# Shaping a nanobody against a hydrogenase nickel incorporation protein

A tyrosine, with its broad ring and polar tip, stands out on a strand of the hydrogenase nickel incorporation protein from *Fervidicoccus fontis*. The same strand carries a lysine and a leucine, and a nearby helix presents methionines and polar side chains. This is our target, and our binder is a nanobody with three variable loops, CDR1, CDR2 and CDR3. Every structure and binding outcome described here is computed, and none is measured.

Target sequence: MNMHEIAIAQGIIEAIKEKAFHEKISEVKVLFGELQNIDINIVMNYVTMTLESLNIKVKLSYEIREARFKCNKCGYEWSLSDVSLSEDEREMIHFMPEAVHTVVSCPNCKSSDFEVLDGKNVMMLVR

Starting nanobody: QVQLVESGGGLVQAGGSLRLSCAASGRTFGIQAMGWFRQAPGKEREFVAAINIFSGSTYYADSVKGRFTISRDNAKNTVYLQMNSLKPEDTAVYYCAAALSWRGGNTDPDDYDYWGQGTQVTVSS

Residues are numbered sequentially along each chain, without an antibody numbering scheme. Each mutant is made from and compared with the parent, the best design so far.

## 1. L100R, S101I and R103Q

The starting nanobody has no reliable placement on the target, so we have no contacts to guide us. What happens if we shift a positive charge along CDR3 and add a branched side chain, through L100R, S101I and R103Q?

The combination is predicted to be damaging. The mutant cannot be placed reliably either, so no contact explains the decline. The starting design remains the parent.

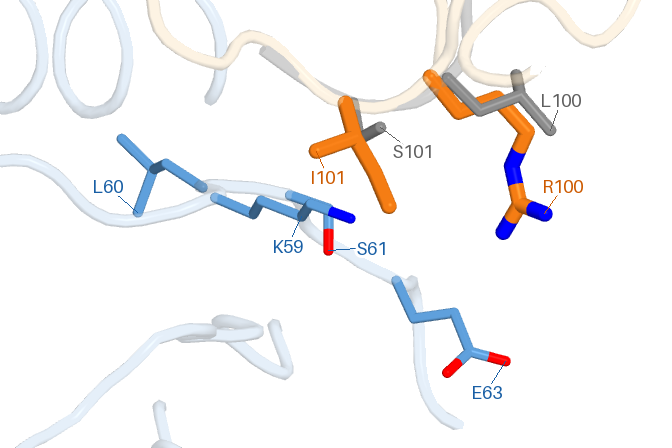
S101I and L100R are shown near target K59, L60, S61 and E63, with old side chains in gray, new ones in orange and target residues in blue. Only one of the repeated predictions is pictured each time, with dashes for its possible hydrogen bonds; the text follows the consensus of the predictions, so the two can differ.

## 2. Q32F

Q32 in CDR1 likewise has no contacts we can trust. What does Q32F do by exchanging its polar amide for an aromatic ring?

This replacement is predicted to be highly advantageous. The nanobody now takes a definite position, with F32 against target M44, L60, S61 and Y62. The ring probably supplies a hydrophobic anchor between helix and strand. We carry Q32F forward.

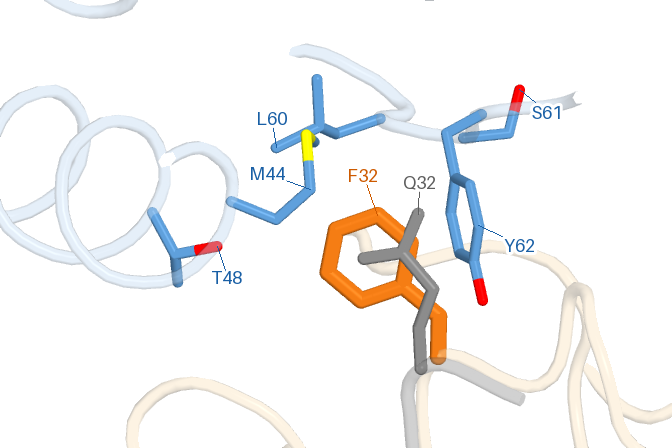
Q32F is shown with target M44, T48, L60, S61 and Y62.

## 3. Y59T, S101E and W102Y

The binder's Y59 in CDR2 grazes target E52. In CDR3, S101 rests on target K59, while W102 hydrogen-bonds to target E52 and pairs its backbone with that of target L60. How do Y59T, S101E and W102Y fare together?

They are predicted to be severely damaging, and the parent stays. The mutant loses its defined placement. A glutamate near a lysine looks attractive, but two aromatic side chains shrink at the same time, and we cannot tell which change matters.

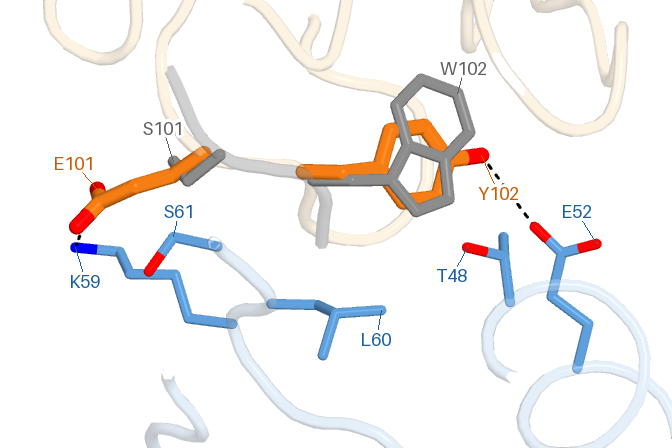
W102Y and S101E are shown with target T48, E52, K59, L60 and S61.

## 4. F29Y, S55D and Y59L

F29 in CDR1 brushes target Y62, S55 in CDR2 sits against target T48 and M49, and binder Y59 just reaches target E52. What should we expect of F29Y, S55D and Y59L?

The predicted effect is very damaging, with no dependable binding position left, so we keep the parent. Aspartate may be costly to bury against the helix, although this mutant does not test it alone.

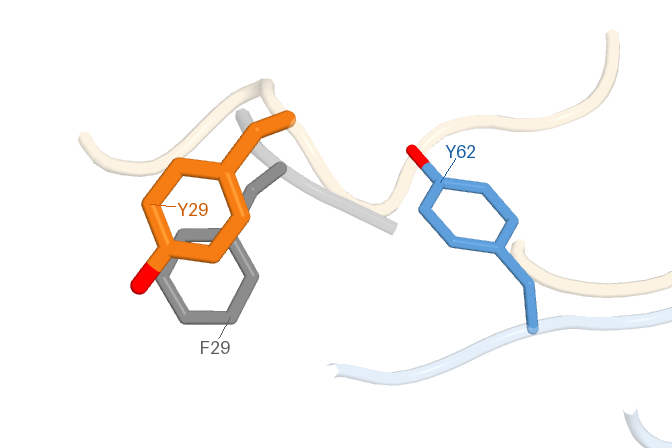
F29Y is shown near target Y62, with the mutant laid onto the parent's pose.

## 5. F54Y, S55K and W102N

F54 in CDR2 lies against target N41, M44, N45 and Y62. Its neighbour S55 also meets the helix, and W102 bonds to target E52 and L60. What follows from F54Y, S55K and W102N?

This set is predicted to be strongly damaging and is dropped. No convincing complex remains. The added hydroxyl, the long charged side chain or the missing indole could each disturb a close fit.

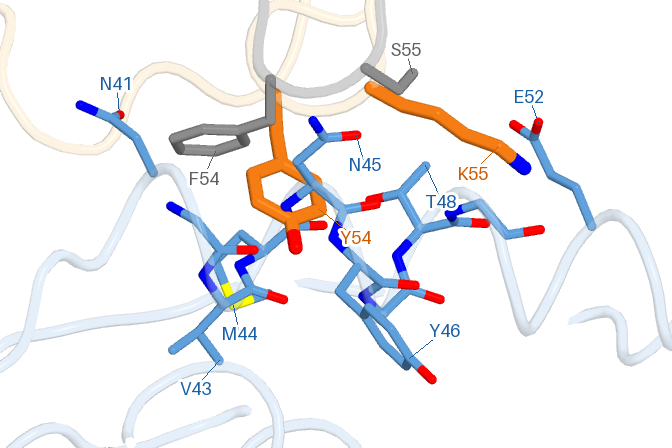
F54Y and S55K are laid onto the parent's pose beside target residues including N41, M44, N45, T48 and M49.

## 6. R103D and G104W

R103 in CDR3 leans on target K59, bringing like charges together, while G104 makes no lasting contact. How does the interface respond to a reversed charge and a much larger residue, R103D and G104W?

The pair is predicted to be advantageous. D103 still lies against K59. W104 spreads across target T48, L51, E52, K57 and L60 and hydrogen-bonds to the backbone of target V58, although W102 loses its bond to E52. Relief of repulsion and new buried surface may both contribute, and we cannot divide the credit. Both replacements join the parent.

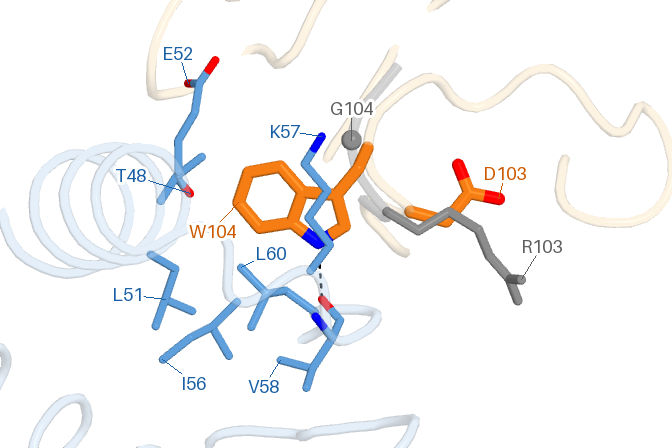
G104W and R103D are shown with target residues including T48, L51, E52, K57, V58 and L60.

## 7. I31L

I31 in CDR1 makes only glancing contact with target Y62. Does moving the side chain's branch point, through I31L, matter?

The replacement is predicted to be tolerated, with essentially no change. L31 touches Y62 just as lightly, which suggests that little depends on the branching. The parent keeps I31.

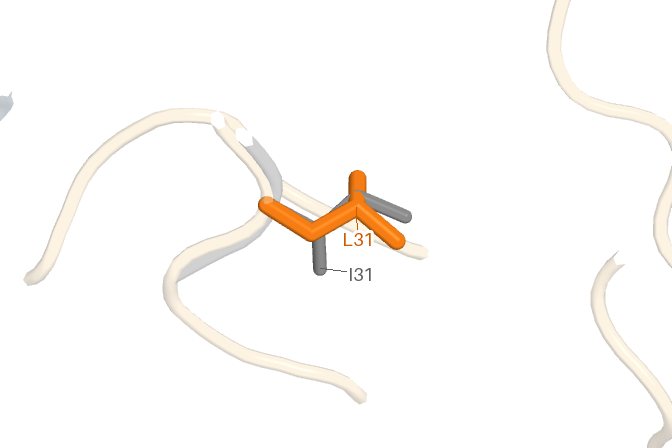
I31L is shown with no target residue close enough to be drawn.

## 8. S57T

The binder's S57 in CDR2 hydrogen-bonds to target E52. What comes of adding a methyl group with S57T?

S57T is predicted to be tolerated, leaving the mutant about level with the parent, which we retain. The hydrogen bond gives way to faint contact with target M49 and E52, and W104 loses its packing against target L60. Neither lost interaction seems essential.

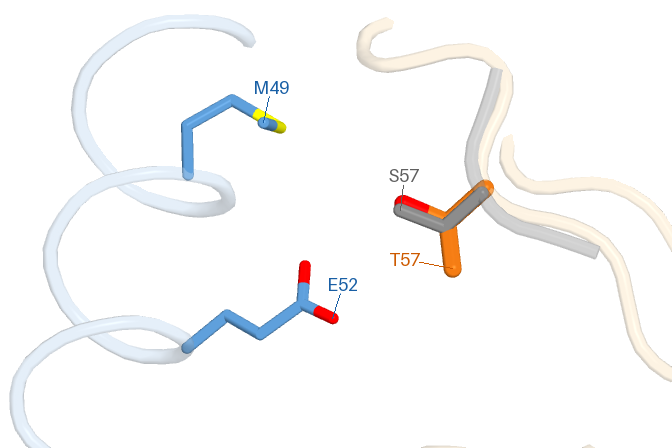
S57T is shown beside target M49 and E52.

## 9. F54T, S101Q and D111W

F54 covers target N41, M44, N45 and Y62. In CDR3, S101 touches target K59 and D111 forms a salt bridge with it. Where do F54T, S101Q and D111W take us?

Together they are predicted to be highly damaging, so the parent stands. The nanobody no longer settles on the target. Losing the ring and losing the salt bridge are both plausible causes, but neither is isolated here.

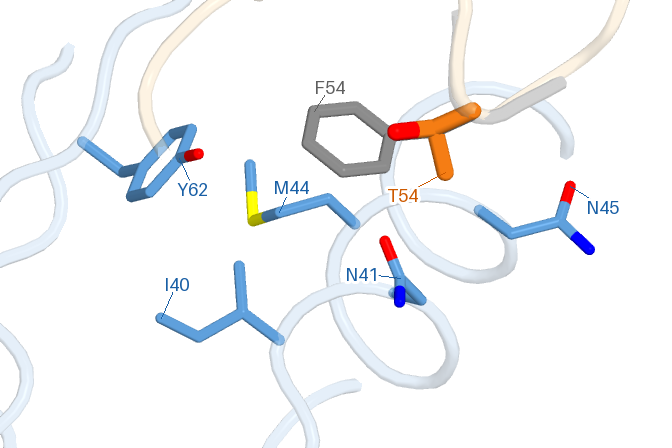
F54T is laid onto the parent's pose with target I40, N41, M44, N45 and Y62.

## 10. I53V

I53 sits next to F54 in CDR2 but has no persistent contact with the target. What does trimming one carbon with I53V do?

The trim is predicted to be tolerated, with no clear gain or loss. V53 also stays clear of the target, which probably explains the indifference. The parent keeps I53.

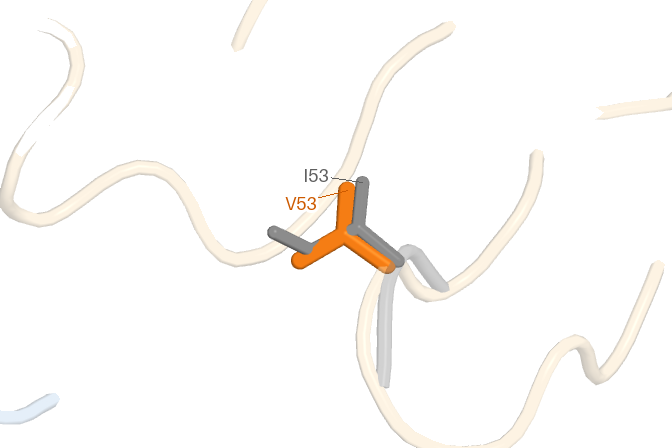
I53V is shown with no target residue near enough to appear.

## 11. F29S and G30D

In CDR1, F29 skims target Y62 and G30 makes a backbone hydrogen bond to it. How do the more polar F29S and G30D compare?

They are predicted to be damaging and are left behind. S29 now makes a backbone hydrogen bond to Y62, while D30 only grazes it. Glycine may allow a loop shape that aspartate disfavors, although removing the F29 ring could also play a part.

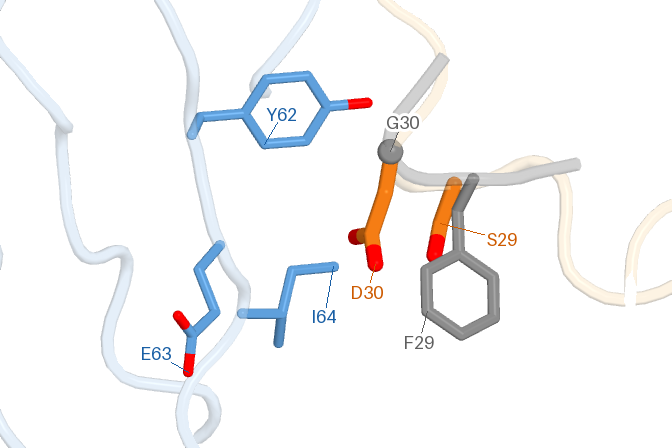
G30D and F29S are shown with target Y62, E63 and I64.

## 12. F29P, I31L and S57T

F29 and I31 both lightly touch target Y62, and binder S57 bonds to target E52. What happens when F29P accompanies two replacements we have met singly, I31L and S57T?

The combination is predicted to be advantageous and becomes the parent. P29 has no lasting target contact, but L31 gains a backbone hydrogen bond to Y62. As before, T57 brushes target M49 and E52, and W104 loses contact with target L60. Proline may steady CDR1 in a useful shape, but it is not tested alone and may need its companions.

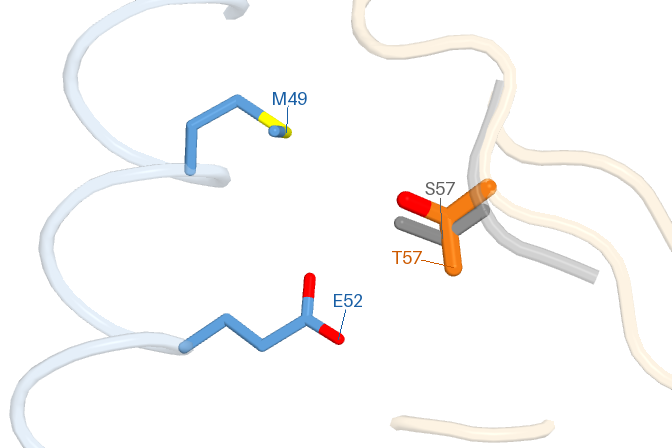
S57T is shown with target M49 and E52.

## 13. L31D, T57N and W104F

L31 has its backbone bond to target Y62, and binder T57 skims target M49 and E52. W104 lies across target T48, L51, E52 and K57 and bonds to the V58 backbone. What is the net effect of L31D, T57N and W104F?

It is predicted to be damaging, and the parent is unchanged. D31 keeps the backbone bond, and N57 hydrogen-bonds to E52. F104 meets target L51, E52, K57 and L60 but lacks the T48 contact and the V58 bond, while W102 stops resting on L60. Phenylalanine has no ring NH to donate, which may explain part of the decline.

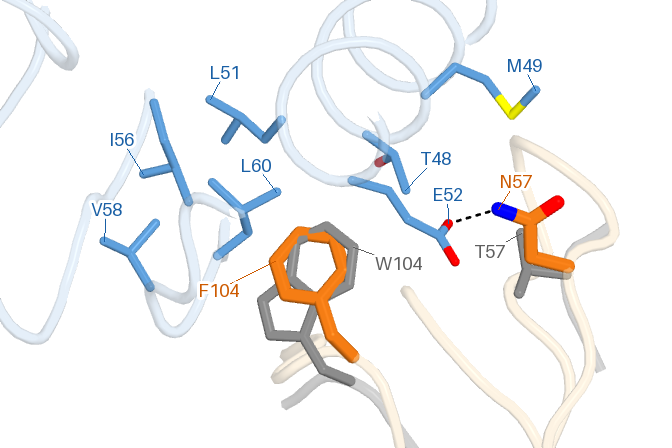
W104F and T57N are shown with target residues including T48, M49, L51, E52, V58 and L60.

## 14. F54D

In this parent, F54 contacts target I40, N41, M44, N45 and Y62, a mix of polar and nonpolar residues. How does this patch receive an aspartate, through F54D?

This single replacement is predicted to be severely damaging, so F54 stays. The mutant has no trustworthy placement. Despite its asparagines, the patch seems to need a broad nonpolar partner, whereas aspartate covers little surface and is costly to take out of water.

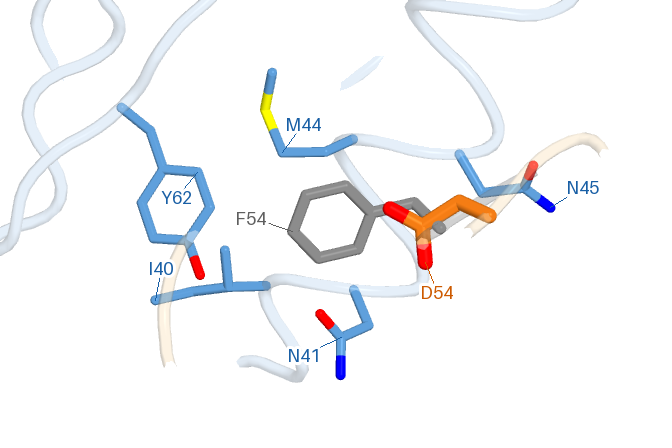
F54D is shown with target I40, N41, M44, N45 and Y62.

## 15. T28I and S101D

T28 in CDR1 has no regular partner on the target, and S101 rests against target K59. What do T28I and S101D bring?

They are predicted to be tolerated, with no appreciable change, and are not carried forward. I28 remains out of contact, while D101 keeps touching K59 and adds a salt bridge to it. With binder D103 and D111 already near that lysine, another acid may have little to offer.

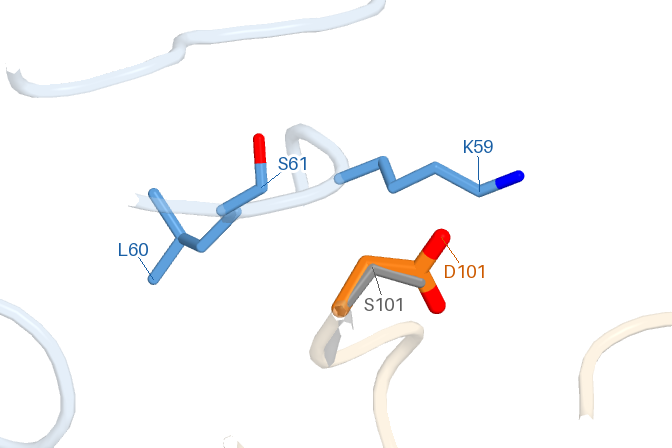
S101D is shown with target K59, L60 and S61.

## 16. L31F and F32L

L31 makes a backbone hydrogen bond to target Y62, and F32 nestles against target M44, L60, S61 and Y62. What if the two side chains trade places, through L31F and F32L?

The swap is predicted to be strongly damaging, and we keep the parent. F31 has no stable contact, L32 retains the strand contacts but misses M44, and W102 loses its packing against L60. Leucine may be too small to link strand and helix, though a ring at position 31 could also disturb the loop.

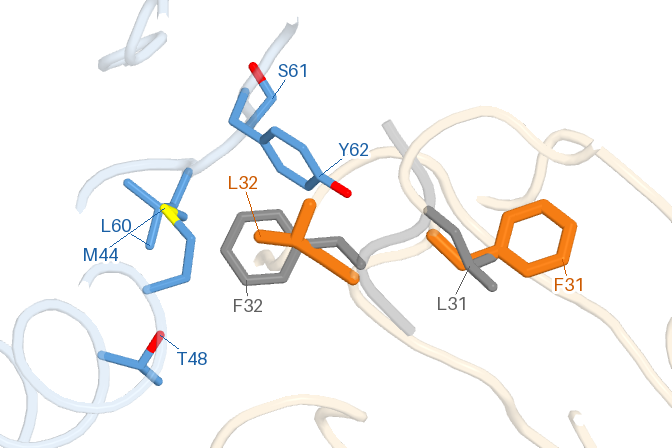
F32L and L31F are shown with target M44, T48, L60, S61 and Y62.

## What this target wants

The best design overall is mutant 12, which is predicted to be far better than the start. It carries F29P, I31L, Q32F, S57T, R103D and G104W.

Final nanobody: QVQLVESGGGLVQAGGSLRLSCAASGRTPGLFAMGWFRQAPGKEREFVAAINIFSGTTYYADSVKGRFTISRDNAKNTVYLQMNSLKPEDTAVYYCAAALSWDWGNTDPDDYDYWGQGTQVTVSS

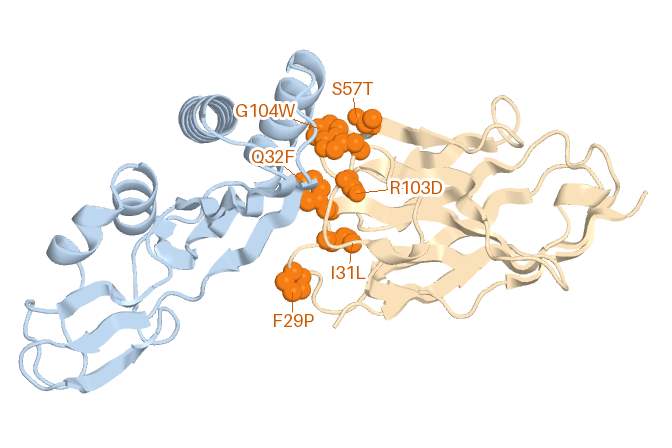
The final complex is shown with the target in pale blue, the binder in pale orange and the side chains that differ from the start as orange spheres.

The predictions favor an aromatic anchor in each loop. F32 links target M44 to the strand around Y62, and F54 covers the helix around M44 while also reaching Y62. Single replacements support both. W104 lies over target T48, L51, E52 and K57 and bonds to the V58 backbone, though its evidence comes only from combined replacements.

Around these anchors, the modelled interface uses backbone hydrogen bonds from G30 and L31 to target Y62, and from W102 to target L60. The small S55 fits against target T48 and M49, and the acidic D103 and D111 attend target K59. Proline at binder position 29 may help shape CDR1, while conservative changes at 31, 53 and 57 make little difference alone.

The predictions argue most directly against aspartate at binder position 54 or glutamine at 32. More tentatively, they disfavor smaller side chains at 32, 102 and 104, a charge at 55, arginine at 103, and the loss of G30 or D111.